The nanobody studied here covers a mostly helical surface of a sulfurtransferase from Pseudomonadota, where many acidic side chains mix with tryptophans and other nonpolar residues. None of these binders was made or tested; all structures and binding effects are computed.

Target sequence: MERYMTRQFNIDGKVIETNEQGFLCNLDDWSEAFAEALAKEEGIKLFVDHWELIGYFREYYEEHQKCPTMHTMVVTLGKGKGDQFHDQKAYEQHIYSLFHTDPVHELCKLAGLPMPPPDT

Starting nanobody: QVQLQESGGGLVAAGGSLRLSCAASGNIFIFRAMGWYRQAPGKERELVASIDNGGNTNYADSVKGRFTISRDNAKNTVYLAMASLKPEDTAVYYCAAALSKRLLLRAGPNSRLAYWGQGTQVTVSS

Predicted structure:
Amino acid sequence: MERYMTRQFNIDGKVIETNEQGFLCNLDDWSEAFAEALAKEEGIKLFVDHWELIGYFREYYEEHQKCPTMHTMVVTLGKGKGDQFHDQKAYEQHIYSLFHTDPVHELCKLAGLPMPPPDT
Amino acid sequence: QVQLQESGGGLVAAGGSLRLSCAASGNIFIFRAMGWYRQAPGKERELVASIDNGGNTNYADSVKGRFTISRDNAKNTVYLAMASLKPEDTAVYYCAAALSKRLLLRAGPNSRLAYWGQGTQVTVSS
């Protein structure tokens, strides 16, 4: 009955369920292979910069029990990027270029975390 | 990009000592765990020692009391001091870094959530 509202991914022979948007029904089902499969369906190829952000989101969630905001991500990760990006705004623009839509929403989904509240 | 460079391997007689170094470069400030793995011929890669940025260490039972992991945050370098070496310590030793100890322990050689060095050979002769 409610399975009509879920999506399924076959990851290494195991069926993994998400809601219609791609958020995991069981957060313990996350894997790097799941993130790759979801990204492929969304037309995103995951490069090193994507994986850095995914890893950051997973560790942030472990520590704070919520996804980081765009501002927190840019300030925290931008501190080590001075040789690649002139300022925080340049790094922020780079992050936006990695995704088709809102980076925080997409990263929570790719990192297998709960959907963030609106306006985060 | 994060890069890890091991050094300090070589040939040593049983009962001897070696000190491995792993220098990290790139955007290292976000990594909270570093460690050493080893892989002997025909065996799976195993964790030898790990250290987080709070200085908490863990060791494989086979090396406790003989090996010491430490880090120098100013140099972005982690060390493995190996004493009382045995022939069974013969392996390629790999440096690894990850955002957390949890990620480090769960990372395989192909994981995109951890960085791996190229390895340094340690050979302990009888």

Numbering is sequential along each chain, with no antibody scheme. Mutations are always in the nanobody, and are carried forward only when a mutant becomes the best design so far.

## Mutant 1

In CDR3, Arg112 salt-bridges target Glu36, rests against target Trp51 and has a backbone hydrogen bond with target Glu32; Ala114 has no stable contact. How does mutating Arg112 to Lys and Ala114 to Tyr compare with the start?

Prediction: It falls short in computed affinity. No reliable binding position emerges, so contacts cannot show which mutation is responsible.

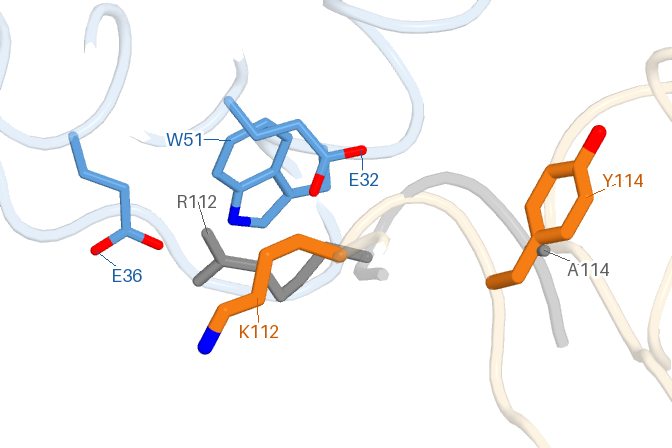
Arg112 to Lys and Ala114 to Tyr (old side chains gray, new orange), with target Glu32, Glu36 and Trp51 (blue). In every panel, a dashed line is a polar contact in that particular model; the text goes by what most predictions agree on, which may be fewer bonds.

## Mutant 2

Also in CDR3, Ser111 hydrogen-bonds to target Glu32, and Tyr115 grazes target Val48. Does mutating Ser111 to Arg and Tyr115 to Met tighten binding?

Prediction: No, modelled binding is far weaker, and the nanobody's placement is uncertain. Arginine complements glutamate's charge but may not fit where serine does.

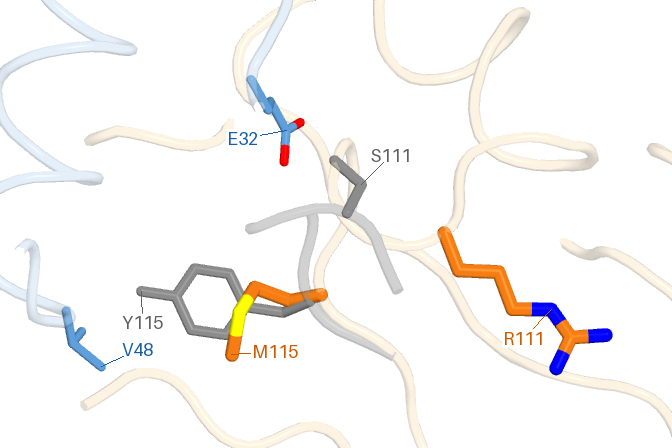
Ser111 to Arg and Tyr115 to Met, with target Glu32 and Val48.

## Mutant 3

CDR3's Arg102 brushes target Glu59 and Glu62, while Ser111 bonds to target Glu32. Does Arg102 to Val with Ser111 to Arg strengthen or weaken binding?

Prediction: It is expected to weaken it greatly, with no dependable arrangement. Both serine's hydrogen bond and positive charge near the glutamates may matter.

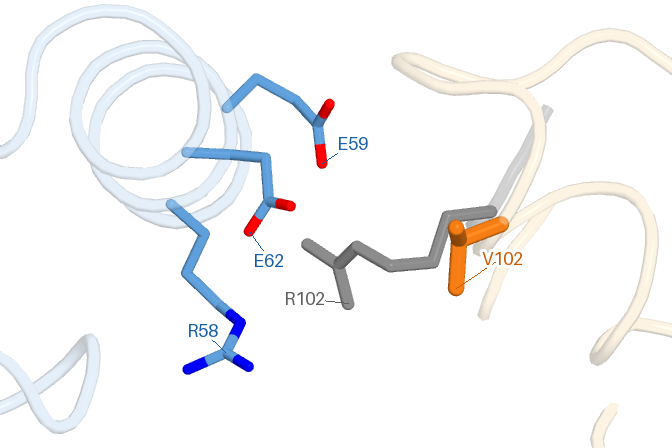
Arg102 to Val, with target Arg58, Glu59 and Glu62.

## Mutant 4

In CDR3, Ser100 hydrogen-bonds to target Glu59, Leu103 leans on that glutamate, and Arg112 engages target Glu32, Glu36 and Trp51. Say whether combining Ser100 to Gln, Leu103 to Asp and Arg112 to Ile raises binding.

Prediction: It doesn't; predicted binding drops sharply, and the interface is unresolved. Adding an acid and removing a salt bridge plausibly both suit this acidic surface poorly.

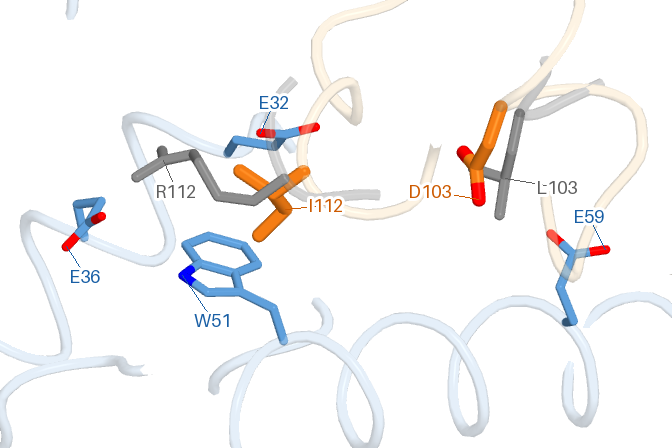
Arg112 to Ile and Leu103 to Asp, with target Glu32, Glu36, Trp51 and Glu59.

## Mutant 5

Arg102 lies at the edge of target Glu59 and Glu62, and Ser111 bonds to target Glu32. True or false: does Arg102 to Lys with Ser111 to Asn leave binding nearly unchanged?

Prediction: False; computed binding deteriorates greatly, with no clear placement. Charge and polarity are preserved, suggesting that shape matters at one or both positions.

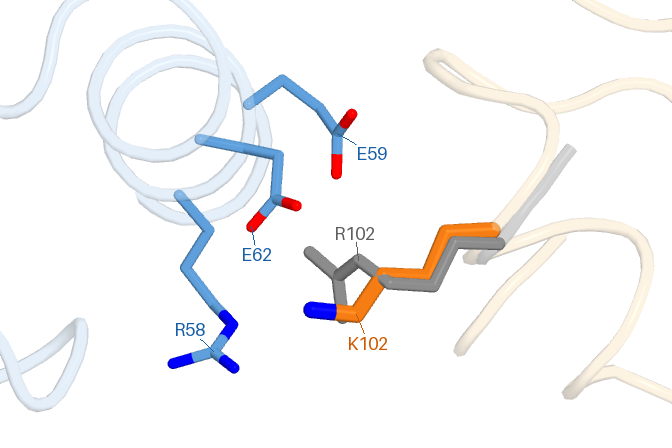
Arg102 to Lys, with target Arg58, Glu59 and Glu62.

## Mutant 6

In CDR3, Leu99 lies against target Gly55 and Tyr56, Ala107 has no stable contact, and Arg112 meets target Glu32, Glu36 and Trp51. How does combining Leu99 to Phe, Ala107 to Pro and Arg112 to Lys compare with the start?

Prediction: It outperforms the start in predicted affinity and becomes the best design so far. The nanobody shifts, setting Phe99 against target Trp51 and Glu52. Lys112 keeps target Glu32 and Trp51 but lacks the salt bridge, and Pro107 finds no steady partner.

Target Glu59 trades its contact with nanobody Leu103 for a salt bridge with Arg32 and a backbone hydrogen bond with Lys101, while nanobody Leu113 reaches target Trp51. Aromatic packing on the tryptophan may favor the shift, though no mutation is isolated.

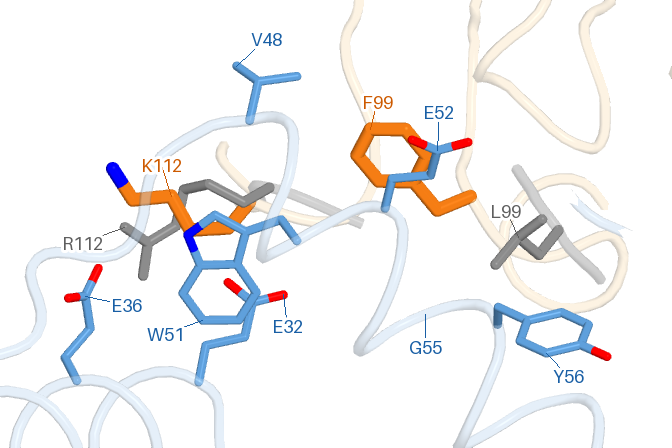
Leu99 to Phe and Arg112 to Lys, with target Glu32, Glu36, Trp51, Glu52, Gly55 and Tyr56.

## Mutant 7

CDR1's Asn27 grazes target Gln84, Lys101 has its backbone bond with target Glu59, and Arg102 now salt-bridges target Glu62. Does combining Asn27 to Ile, Lys101 to Arg and Arg102 to Ser give tighter binding than the best design so far?

Prediction: No, modelled binding is much looser, and no trustworthy interface emerges. Serine cannot replace the salt bridge, which probably contributes.

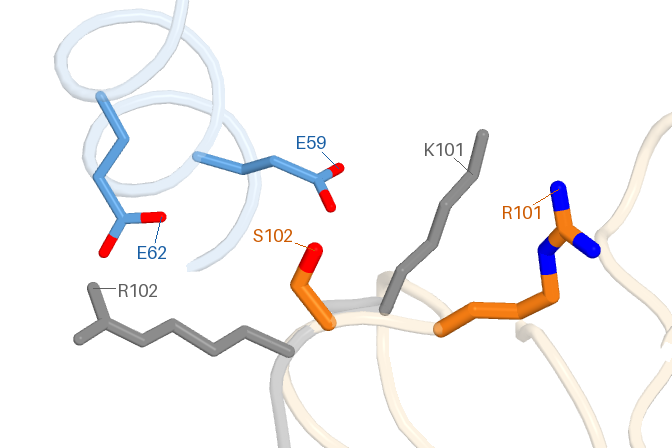
Arg102 to Ser and Lys101 to Arg, with target Glu59 and Glu62.

## Mutant 8

Ser100 now only skims target Glu59; Asn53 (CDR2) and Gly108 (CDR3) lack stable contacts. Does combining Asn53 to Asp, Ser100 to Ile and Gly108 to Asn strengthen or weaken binding?

Prediction: It is predicted to strengthen it greatly, and all three mutations are kept. Ile100 settles against target Gly55 and Glu59, while Asp53 and Asn108 have no steady partners. Nanobody Phe29 moves from target Gly80 to Val48 and Glu52, framework Val2 reaches target Val48, and nanobody Ile30 stops packing against target Glu52.

Isoleucine may fill the space over the helix's glycine, though the other mutations could help indirectly.

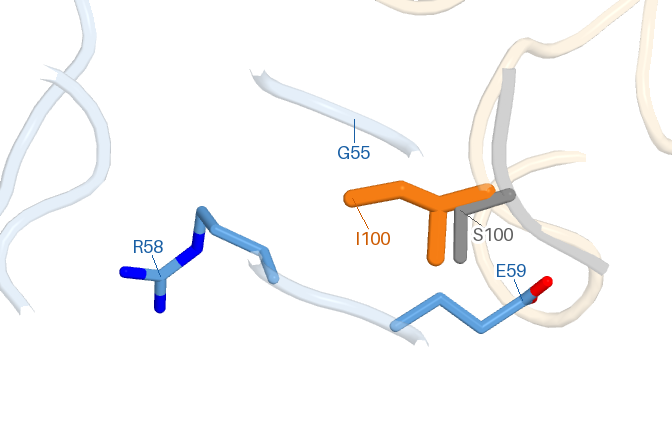
Ser100 to Ile, with target Gly55, Arg58 and Glu59.

## Mutant 9

Ile100 covers target Gly55 and Glu59, Arg102 pairs with target Glu62 near the like-charged target Arg58, and Ser111 bonds to target Glu32. Say whether combining Ile100 to Phe, Arg102 to Asn and Ser111 to Asn raises binding.

Prediction: It doesn't; computed binding falls steeply, leaving placement uncertain. Crowding by larger side chains and the lost charge are both possible causes.

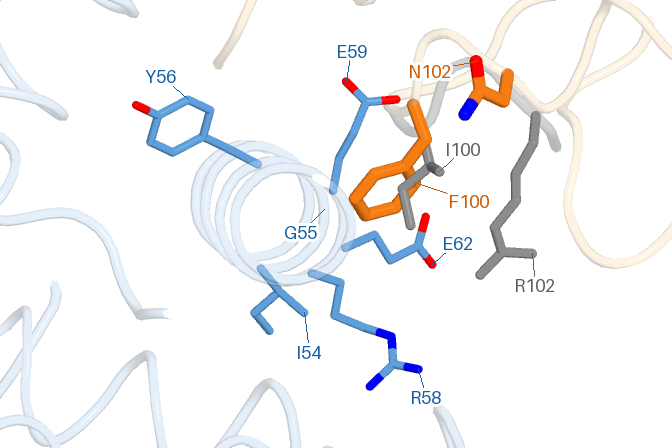
Ile100 to Phe and Arg102 to Asn, with target Gly55, Arg58, Glu59 and Glu62.

## Mutant 10

Lys101 meets target Glu59 through packing and a backbone bond, and Ser111 bonds to target Glu32. True or false: Lys101 to Phe with Ser111 to Asp changes binding very little.

Prediction: False; predicted binding deteriorates badly, with no reliable arrangement. Both mutations make the loop less positive, which is probably unfavorable beside glutamates.

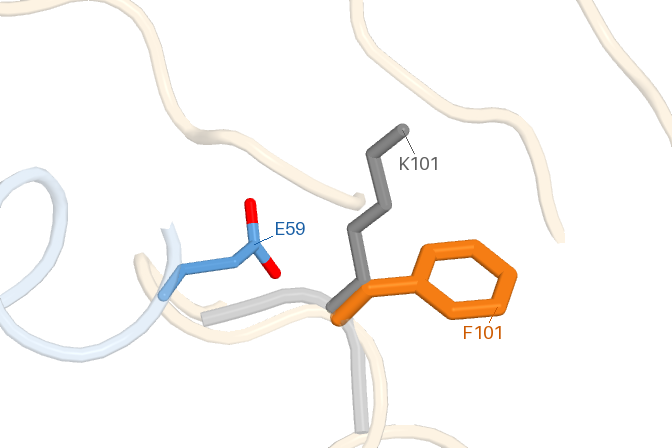
Lys101 to Phe, with target Glu59.

## Mutant 11

Ile100 rests on target Gly55 and Glu59, and Ser111 bonds to target Glu32. How does Ile100 to Ser with Ser111 to Arg compare with the best design so far?

Prediction: It falls far short in modelled affinity, and its contacts are unresolved. It likely gives up both isoleucine's packing and the compact hydrogen bond at 111.

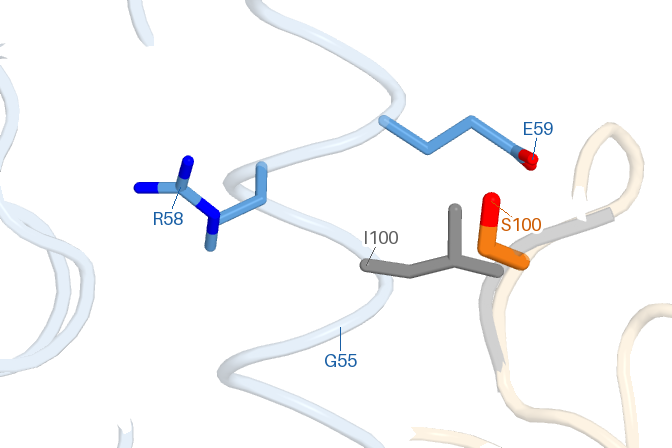
Ile100 to Ser, with target Gly55, Arg58 and Glu59.

## Mutant 12

CDR1's Ile30 lies against target Gly80 and Lys81 and has a backbone bond with target Glu52; CDR3's Asn110 brushes target Glu32. Does Ile30 to Arg with Asn110 to His bind more tightly?

Prediction: No, it is expected to bind less tightly. Arg30 salt-bridges target Asp49 and Glu52, His110 remains marginal, and nanobody Asn27 bonds to the backbone of target Gly80. However, isoleucine's contacts disappear, and nanobody Phe29 leaves target Val48 and Glu52. The new salt bridges apparently cannot repay the lost packing.

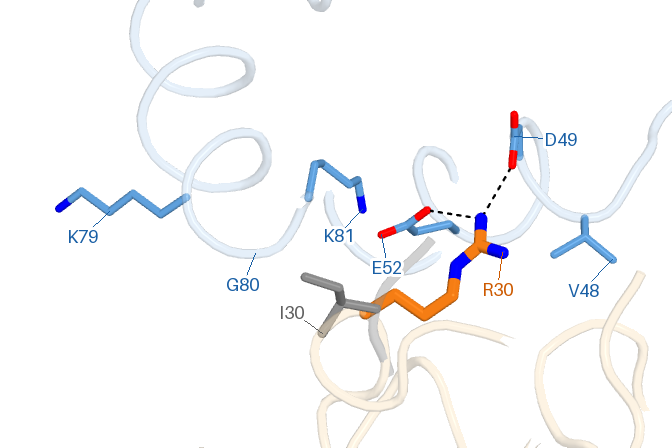
Ile30 to Arg, with target Asp49, Glu52, Gly80 and Lys81.

## Mutant 13

Asn110 skims target Glu32, while CDR3's Leu113 sits against target Trp30, Glu32 and Trp51. Does Asn110 to Thr with Leu113 to Met strengthen or weaken binding?

Prediction: It is predicted to strengthen it, and both mutations are kept. Met113 exchanges target Trp30 for Ile54, retaining the other partners, while Thr110 has no stable contact. Nanobody Phe29, Ile30 and Lys112 gain packing against target Asp49, Leu77 and Glu32, respectively. Flexible methionine may fit this nonpolar patch better, although threonine could also influence the loop.

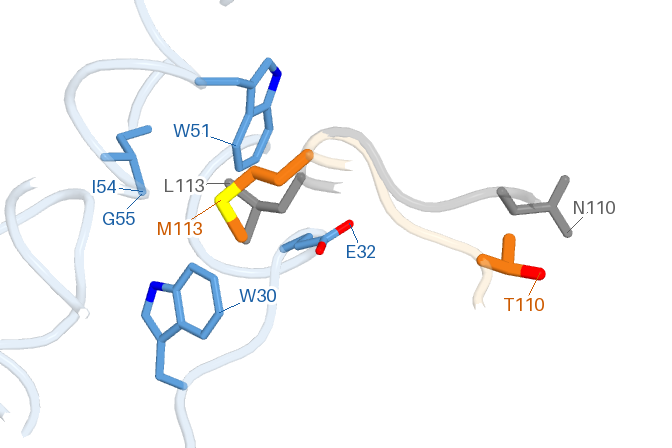
Leu113 to Met and Asn110 to Thr, with target Trp30, Glu32, Trp51 and Ile54.

## Mutant 14

CDR1's Ile28 meets target Lys81 and Gln84 through packing and backbone bonds. Phe99 contacts target Val48, Trp51 and Glu52, and Ile100 covers target Gly55 and Glu59. Say whether combining Ile28 to Val, Phe99 to Asp and Ile100 to Val raises binding.

Prediction: It doesn't; computed binding is far lower, with no dependable placement. An acid probably suits the ring's site poorly, and the shorter valines offer less packing surface.

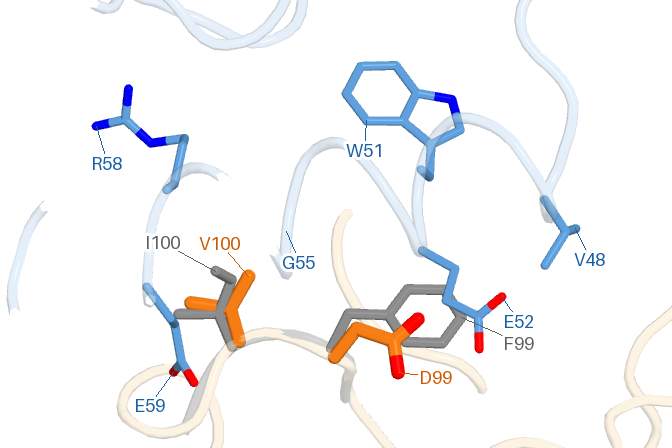
Phe99 to Asp and Ile100 to Val, with target Val48, Trp51, Glu52, Gly55 and Glu59.

## Mutant 15

Ile30 touches target Glu52, Leu77, Gly80 and Lys81, and Phe99 touches target Val48, Trp51 and Glu52. True or false: Ile30 to Glu with Phe99 to Tyr changes binding very little.

Prediction: False; modelled binding worsens greatly, and the interface is uncertain. Nearby target acids may repel Glu30, and tyrosine's hydroxyl may be hard to accommodate.

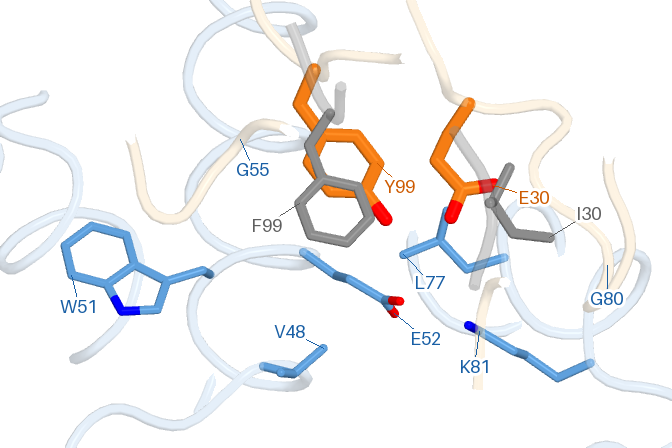
Phe99 to Tyr and Ile30 to Glu, with target Val48, Trp51, Glu52, Leu77 and Lys81.

## Mutant 16

Arg102 pairs with target Glu62, and Ser111 bonds to target Glu32. Lys112 contacts target Glu32 and Trp51 and now salt-bridges target Glu36. How does combining Arg102 to Asn, Ser111 to Lys and Lys112 to Tyr compare with the best design so far?

Prediction: It falls far short in predicted affinity, with no reliable binding position. Removing the salt bridges and enlarging residue 111 could each contribute.

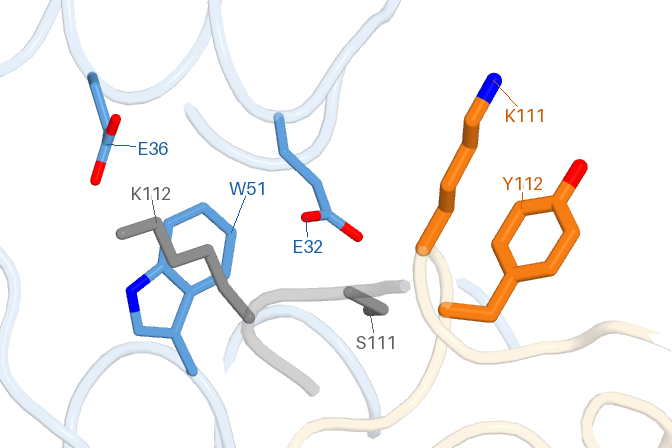
Lys112 to Tyr and Ser111 to Lys, with target Glu32, Glu36 and Trp51.

## The resulting design

Mutant 13 is the overall best, with far better predicted binding than the start and a confidently modelled interface. It accumulates the mutations of mutants 6, 8 and 13.

Final sequence: QVQLQESGGGLVAAGGSLRLSCAASGNIFIFRAMGWYRQAPGKERELVASIDDGGNTNYADSVKGRFTISRDNAKNTVYLAMASLKPEDTAVYYCAAAFIKRLLLRPNPTSKMAYWGQGTQVTVSS

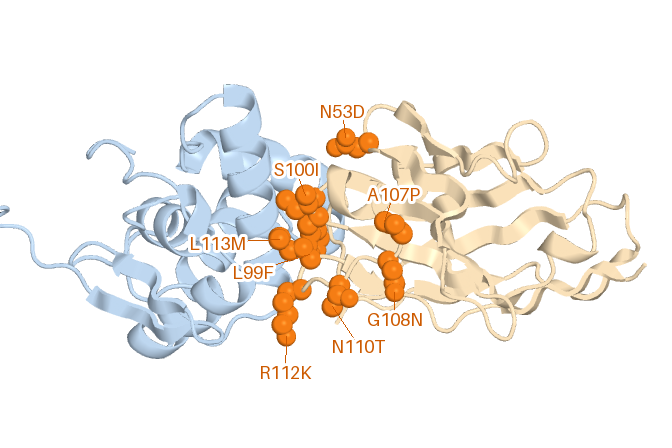
The final complex, with the target pale blue, the nanobody pale orange and side chains that differ from the start as orange spheres.

The predictions favor nonpolar packing on the target's helices: Phe99 and Met113 around target Trp51, Ile100 over target Gly55, Phe29 by target Val48, and Ile28 and Ile30 near target Lys81. They also favor positive side chains at nanobody positions 32, 102 and 112, paired with target Glu59, Glu62 and Glu36, respectively. Lys101 beside target Glu59 and the small Ser111 bonded to target Glu32 add hydrogen bonds.

They disfavor charge at position 30, acids at 99 or 103, and replacing Arg102 or Ser111, even with similar residues. Because every mutant combines several mutations, these preferences for individual positions remain inferences.